# Fitting a minibinder to a galactitol transporter subunit

A phenylalanine sits on a surface helix of PTS galactitol transporter subunit IIB from Bacillota, offering an aromatic ring among serines, glycines and isoleucines. This patch is the target of a 94-residue helical minibinder.

Target sequence: MAERPVEILVACGSGIASSSVAAEAVKKICKEAGIPVNVHKGTVQTIQSSAKNMDIVMTTSNFRGHIDKPLIKVFGLISGIGKDKVAKEIVQTCKEVLAKQE

Starting binder: SIYRIYEVFKVIKDIWDSLNRDQKRELLRRLARFVGLDYDRRIVEAIDDADDEDDLVDILNEILWHFRERYADDDDAIDAFERLLDDFEREIAQ

Structure prediction before any mutation:
């Protein structure tokens, strides 16, 4: 049975270029885990409004506000440090979202 | 330049992977001081209190985010940061 893709926002602080690098890494991680996703790019400035339409929010920035969605810090995908930990957290959180859809 | 920042990240990863926990804490203290976070009690206490690798990695990534934000276009600062890393490596090799 087809599942609704997980809607993911990847937000960066100062520029869309950094969100593109992180967004491609997230797409690759989810594809390898067999998880259907739609990845959207955004900025920290619009994160709270954009998050309303998302299942998961991911940031490469030091975001300190509150969001009523799962929030994952993904700077490790850019730095290369702690990349496996971030990938595991992404996959686990996506699976939890998919489980709630059924 | 942003490309120099990513090369610095690769150097830091190689150093980090070779360090024990106490050495990781010492490196974090020096890096935090370099980026001006030594006055931030939350960061200072987090370094002192971190018990496992995941906590230490989270702190490192926060410091590196600040480094990139503040110094990506400052080649003199990047040079100084590289010298800090070289000095640290020499110190731990003794």
């Amino acid at each position: 049975m087809a599942e609704r893709p997980v809607e993911i926002l990847v937000a960066c602080g100062s520029g869309i270029a950094s969100s593109s690098v992180a967004a491609e890494a997230v797409k690759k991680i989810c594809k390898e885990a067999g998880i259907p996703v739609n990845v959207h790019k955004g900025t920290v400035q619009t994160i709270q409004s954009s998050a309303k339409n998302m299942d998961i929010v991911m940031t490469t920035s030091n975001f300190r506000g509150h969001i009523d969605k799962p929030l994952i810090k993904v700077f490790g995908l850019i730095s290369g440090i702690g990349k496996d930990k971030v990938a595991k957290e992404i996959v686990q959180t996506c699976k939890e979202v998919l489980a709630k859809q059924e | 330049s942003i490309y120099r920042i990513y090369e610095v990240f690769k150097v830091i990863k190689d150093i980090w992977d070779s360090l024990n926990r106490d050495q990781k804490r010492e490196l974090l203290r020096r890096l935090a001081r370099f980026v001006g976070l030594d006055y931030d009690r939350r960061i200072v206490e987090a370094i002192d209190d971190a018990d496992d690798e995941d906590d230490l990695v989270d702190i490192l990534n926060e410091i590196l985010w600040h480094f990139r934000e503040r110094y990506a276009d400052d080649d003199d600062a990047i040079d100084a940061f590289e010298r800090l890393l070289d000095d640290f490596e020499r110190e731990i090799a003794q």

The structures and all effects on binding come from computational prediction, with nothing measured in the lab.

That phenylalanine is the target's F75. The binder approaches it with helices 1 and 4, which also reach the target's S79, G80, I81 and K85. Each variant makes one edit to the template, meaning the best design so far, and is compared with it.

## R42->E

Problem: The binder's R42, in helix 3, lies near another positive charge, the target's R64. What does reversing its charge do?

Solution: Predicted affinity stays about the same, and the template stands. E42 removes the like-charge pairing but only grazes R64, so the two positions are probably too loosely associated to matter.

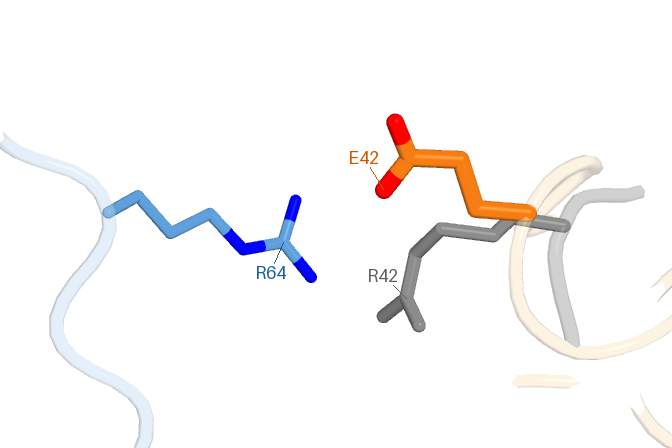
R42->E beside the target's R64, with the old side chain in gray, the new one in orange and target residues in blue. Only one of the repeated predictions is pictured each time, with dashes for its possible hydrogen bonds; the description keeps to bonds found in a majority of the models.

## E62->D

Problem: E62, in the binder's helix 4, brushes the target's N62 and R64. How does a shorter acid fare?

Solution: There is little change in predicted affinity, so E62 stays. D62 forms a salt bridge with the target's K73, but exposed ion pairs often gain little over contact with water, which may be the case here.

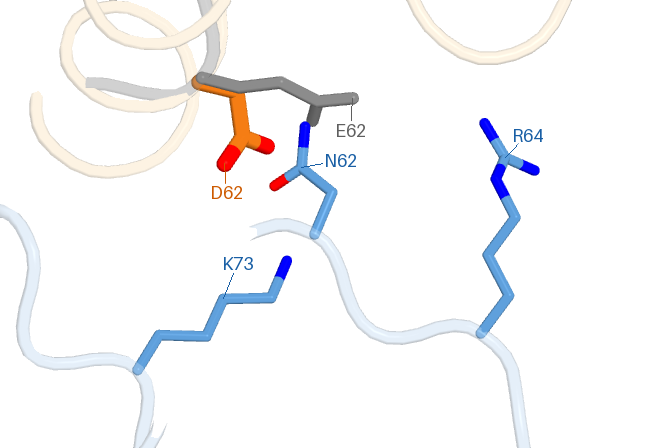
E62->D with the target's N62, R64 and K73.

## E62->T

Problem: Threonine replaces the same glutamate, which skims the target's N62 and R64. Does the charge matter?

Solution: Predicted affinity holds level and the template is unchanged. T62 makes no lasting contact with the target, suggesting that the glutamate's light touches contribute little.

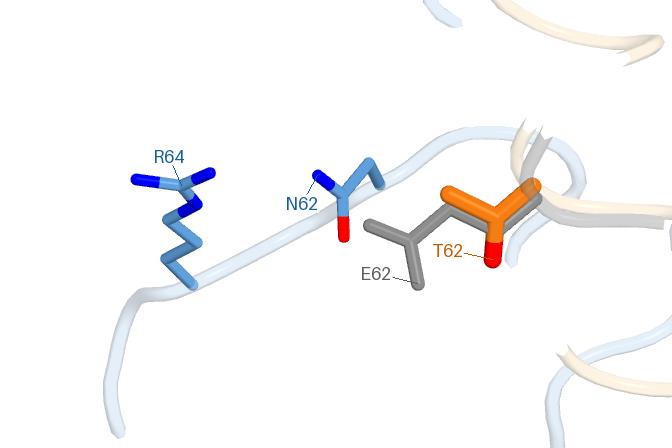
E62->T near the target's N62 and R64.

## Y6->M

Problem: Y6, in the binder's helix 1, makes only glancing contact with the target's I78. What happens with a flexible methionine in place of the ring?

Solution: Predicted affinity rises, and M6 enters the template. It touches I78 just as lightly, but the binder's F9, a turn along the helix, now rests against that isoleucine. The slimmer side chain may let helix 1 settle closer to the hydrophobic patch.

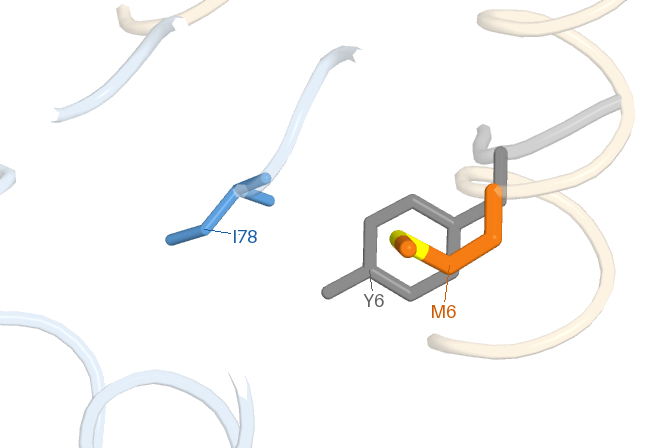
Y6->M next to the target's I78.

## F9->M

Problem: The binder's F9 lies against the target's F75, I78 and S79. Can methionine do the same job?

Solution: Predicted affinity falls, so F9 remains. M9 reaches the same residues, and the contacts alone do not explain the loss. A flat, rigid ring plausibly covers this surface better than a flexible chain.

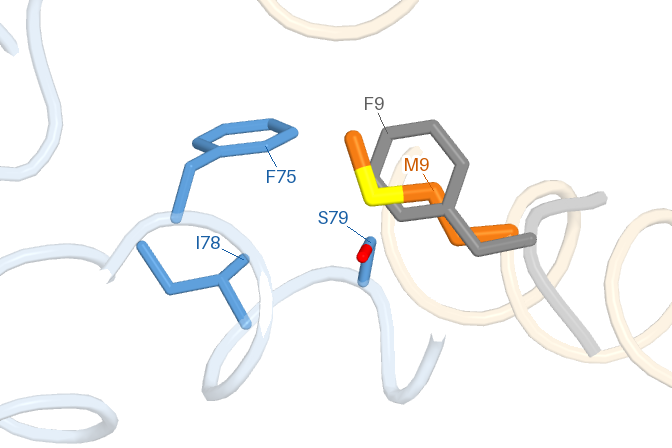
F9->M against the target's F75, I78 and S79.

## E62->S

Problem: In the current template, the binder's E62 just reaches the target's N62. What does serine do here?

Solution: The variant is set aside because predicted affinity falls. S62 has no steady partner on the target, but neither does threonine, which is tolerated on the earlier template. The contacts leave this difference unexplained.

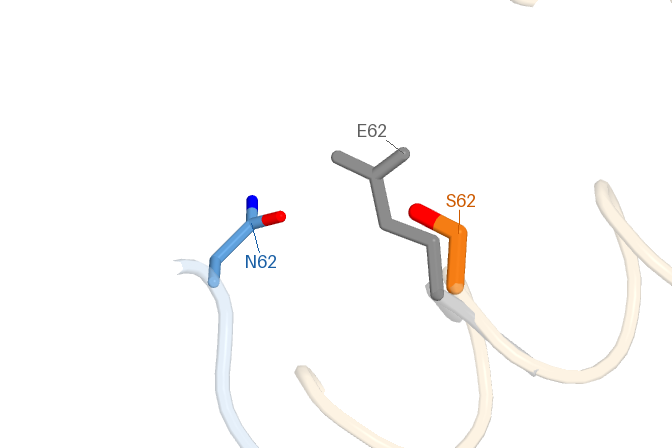
E62->S near the target's N62.

## R68->N

Problem: R68, in the binder's helix 4, hydrogen-bonds to the target's S14 and S18. How does a short, neutral amide compare?

Solution: Predicted affinity rises, and N68 joins M6 in the template. It keeps the bond to S18 and gives up S14, while the binder's D54 gains a salt bridge with the target's K85. Asparagine may supply the useful bond with less flexibility to restrain, letting the helix seat differently.

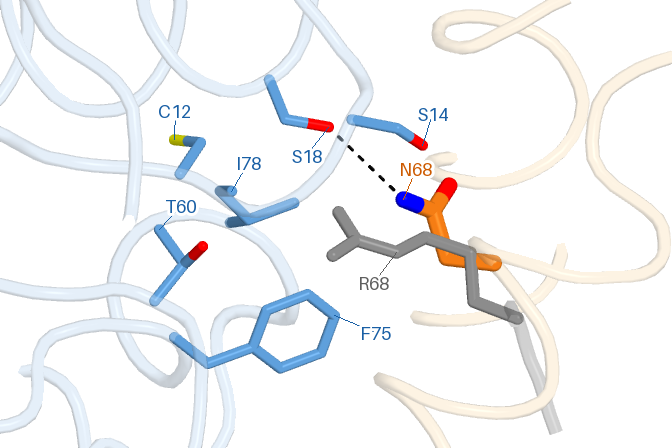
R68->N among target residues including S14, S18, T60 and F75.

## R42->E with M6 and N68 in place

Problem: The binder's R42 still sits close to the target's R64. Does charge reversal act differently on this template?

Solution: Again, predicted affinity hardly moves, and R42 is retained. E42 finds no stable contact, which supports the view that this position lies outside the working interface.

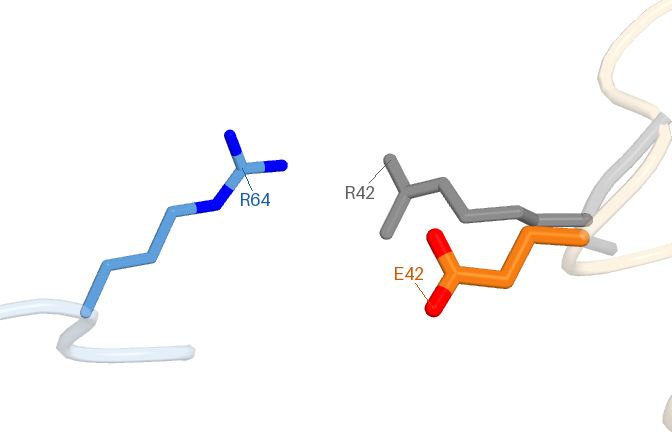
R42->E on the updated template, with the target's R64.

## L64->W

Problem: The binder's L64, in helix 4, leans on the target's F75. What comes of offering that ring a tryptophan?

Solution: Predicted affinity falls sharply, and the edit is discarded. The model cannot place this binder with confidence, so there are no reliable new contacts to read. The indole may simply be too large for the space.

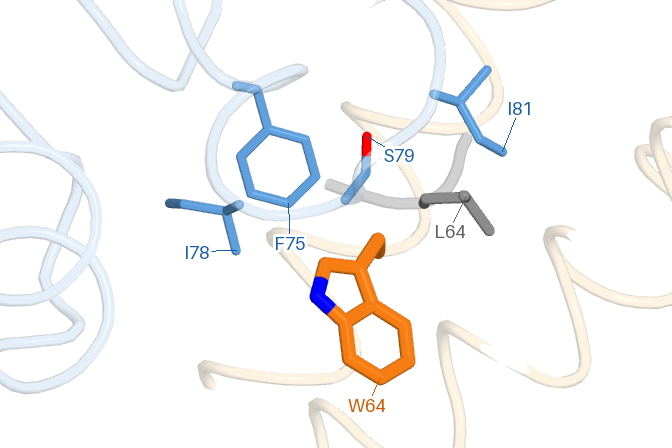
L64->W with the target's F75, I78, S79 and I81.

## F9->N

Problem: The binder's F9 spans the target's F75, I78 and S79. Could a small polar residue serve, given the nearby serine?

Solution: A large fall in predicted affinity keeps F9 in place. N9 retains only S79, and the binder's M6 loses its contact with the target's V21. Removing the ring probably uncovers the hydrophobic patch and loosens helix 1.

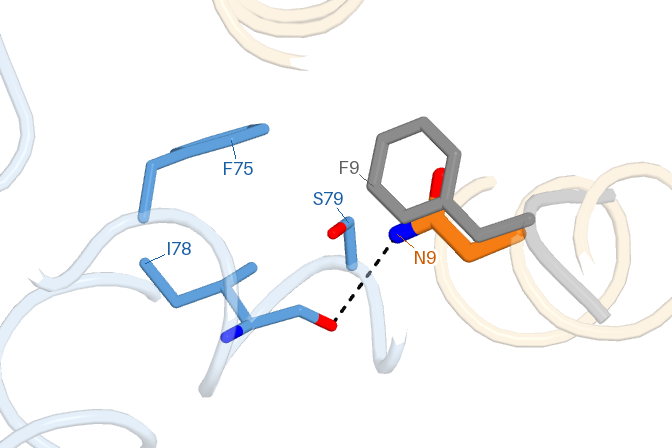
F9->N facing the target's F75, I78 and S79.

## L64->A

Problem: Alanine trims the binder's L64, which contacts the target's F75, to a methyl group. How does the interface respond?

Solution: Predicted affinity falls, so leucine stays. A64 still touches F75, but the binder's K13 loses contact with the target's I81. The smaller residue likely leaves the space underfilled.

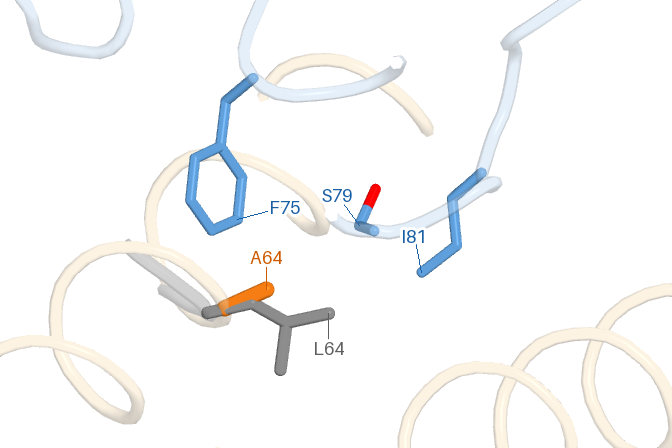
L64->A with the target's F75, S79 and I81.

## L64->F

Problem: The binder's L64 meets the target's F75 with a branched aliphatic group. What if one phenylalanine faces another?

Solution: Predicted affinity falls steeply, and the template keeps L64. F64 touches the target's S79 and I81 as well as F75, yet wider contact need not mean better fit. The ring may crowd a space that suits leucine.

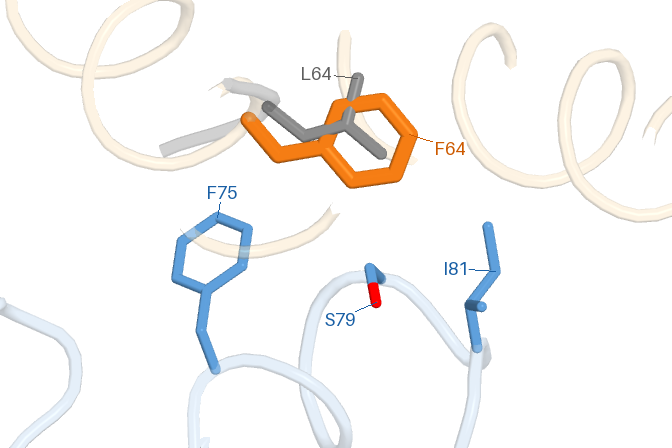
L64->F against the target's F75, S79 and I81.

## I12->Y

Problem: I12, in the binder's helix 1, grazes the target's I81. What does a longer, aromatic side chain do?

Solution: I12 is kept, as predicted affinity falls. Y12 makes no persistent target contact, and the binder's F9 comes away from the target's I78. The added bulk may shift helix 1 out of position.

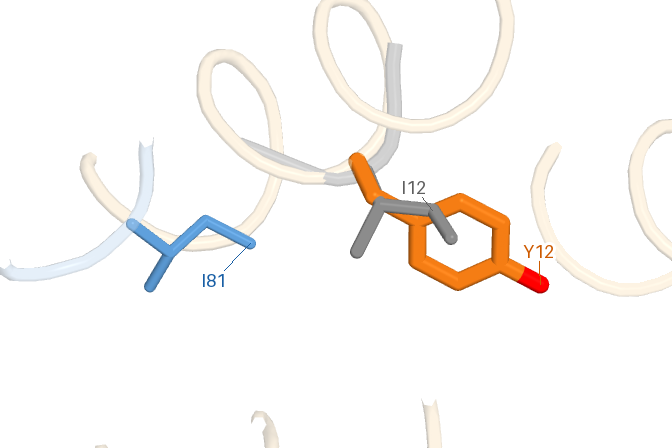
I12->Y near the target's I81.

## L64->Y

Problem: Tyrosine brings a ring and a hydroxyl to the spot where the binder's L64 touches the target's F75. How does that combination fare?

Solution: The fall in predicted affinity is large, and L64 remains. As with tryptophan, no trustworthy binding arrangement emerges. Every aromatic tried here does much worse than leucine, which points to a limit on size or shape.

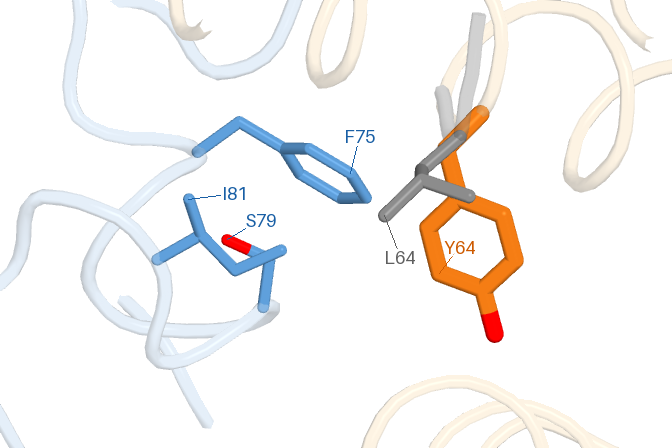
L64->Y with the target's F75, S79 and I81.

## N61->S

Problem: N61, in the binder's helix 4, touches the target's F75 and hydrogen-bonds to S79 and the backbone of I81. Can serine stand in?

Solution: Predicted affinity falls a long way, so N61 stays. S61 loses those bonds and only skims F75 and I81. The binder's D54 also leaves the target's K85, although W65 gains a bond to the target's T60 backbone. Serine seems too short to replace an amide that can donate and accept hydrogen bonds farther from the helix.

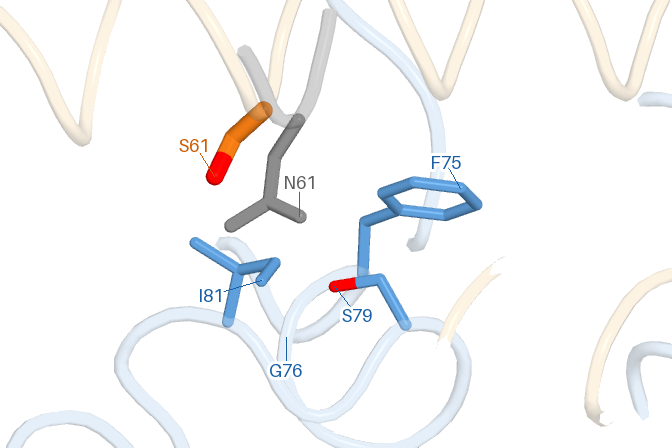
N61->S with the target's F75, G76, S79 and I81.

## A72->V

Problem: The binder's A72 sits in a loop after helix 4, with no regular target contact. What does a bulkier valine change?

Solution: Predicted affinity is essentially unchanged, and so is the template. V72 also stays clear of the target. The binder's N68 picks up contact with the target's F75, apparently to little effect.

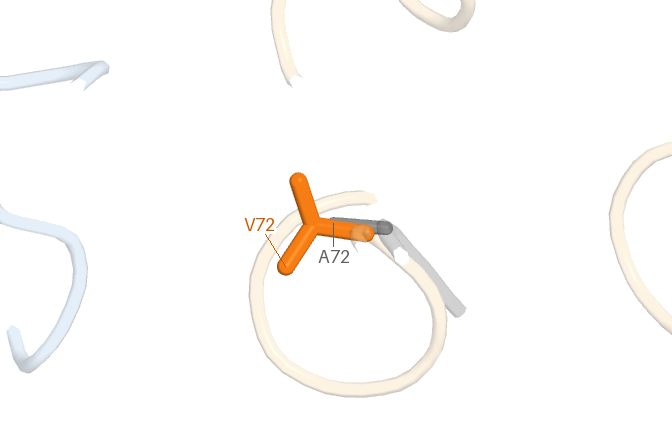
A72->V, with no target residue near enough to be drawn.

## F9->Q

Problem: Glutamine is polar like asparagine, but longer. How does it do in place of the binder's F9, which covers the target's F75, I78 and S79?

Solution: Predicted affinity falls, and F9 is retained. Q9 holds only S79, while the binder's N68 gains contact with F75. The loss is milder than with asparagine, perhaps thanks to the extra methylene, but neither amide seems to replace the ring's hydrophobic surface.

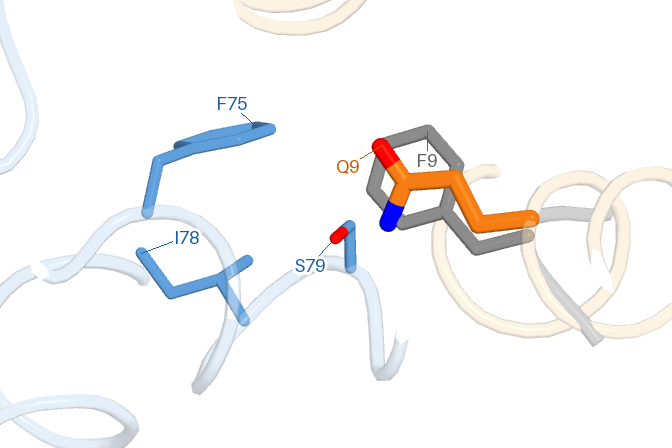
F9->Q facing the target's F75, I78 and S79.

## W65->S

Problem: W65, in the binder's helix 4, rests against the target's S61 and F75. What follows from swapping this large ring for serine?

Solution: Predicted affinity rises, and S65 is carried forward. It hydrogen-bonds to the target's T60 backbone while still touching F75. The binder's N68 also meets F75, and its E69 loses a bond to the target's S14. A small hydroxyl probably suits this polar loop better and may let helix 4 approach more closely.

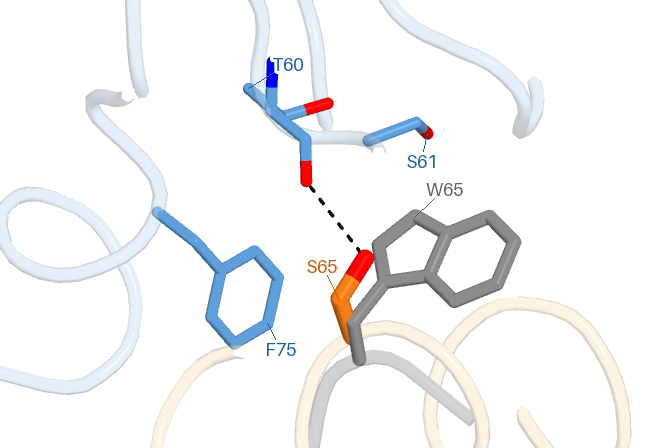
W65->S with the target's T60, S61 and F75.

## Q23->D

Problem: Q23, in the binder's helix 2, has no consistent contact with the target. Does a negative charge there make a difference?

Solution: Predicted affinity shows no real change, so Q23 stays. D23 makes no steady contact either and is presumably too distant to matter.

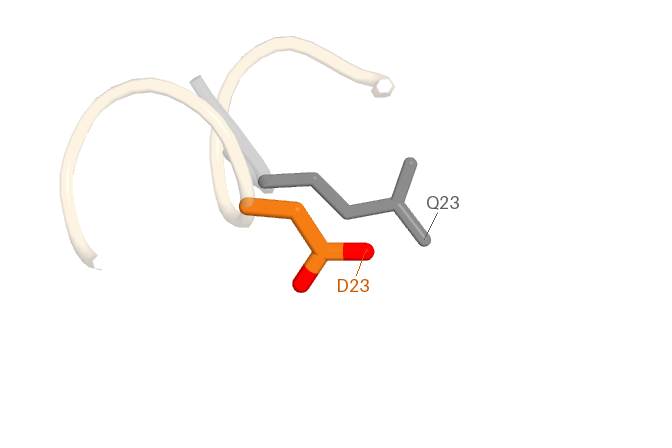
Q23->D, with no target residue close enough to be drawn.

## The resulting design

The best design carries Y6->M/W65->S/R68->N. Its predicted affinity is far higher than that of the starting binder, and its interface is modelled with confidence.

Final binder: SIYRIMEVFKVIKDIWDSLNRDQKRELLRRLARFVGLDYDRRIVEAIDDADDEDDLVDILNEILSHFNERYADDDDAIDAFERLLDDFEREIAQ

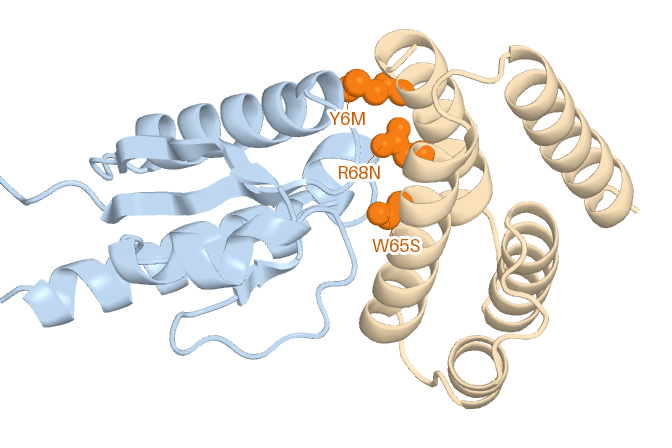
The final complex, with the target in pale blue, the binder in pale orange and the side chains that differ from the start as orange spheres.

## What this target wants

The predictions favor a closely fitted hydrophobic center. The binder needs phenylalanine at 9, covering the target's F75, I78 and S79, and a medium-sized aliphatic residue, leucine, at 64 against F75. On helix 1, methionine at 6 is preferred to tyrosine and meets the target's V21.

Around that center, they favor compact hydrogen-bonding side chains on helix 4. The binder's N61 links to the target's S79 and I81 backbone, S65 to the T60 backbone, and N68 to S18.

Other contacts complete the modelled interface but are untested by edits. The binder's K13, V57 and L60 surround the target's I81, while I2 meets A17, D54 meets K85 and E69 bonds to the target's S61.

The predictions argue against aromatics or alanine at binder position 64, amides or methionine at 9, tyrosine at 12, and serine at 61 or 62. The edits tried at 23, 42 and 72 make little difference. For this target, side chains that fit the surface around F75 appear to count for more than added bulk or peripheral charge.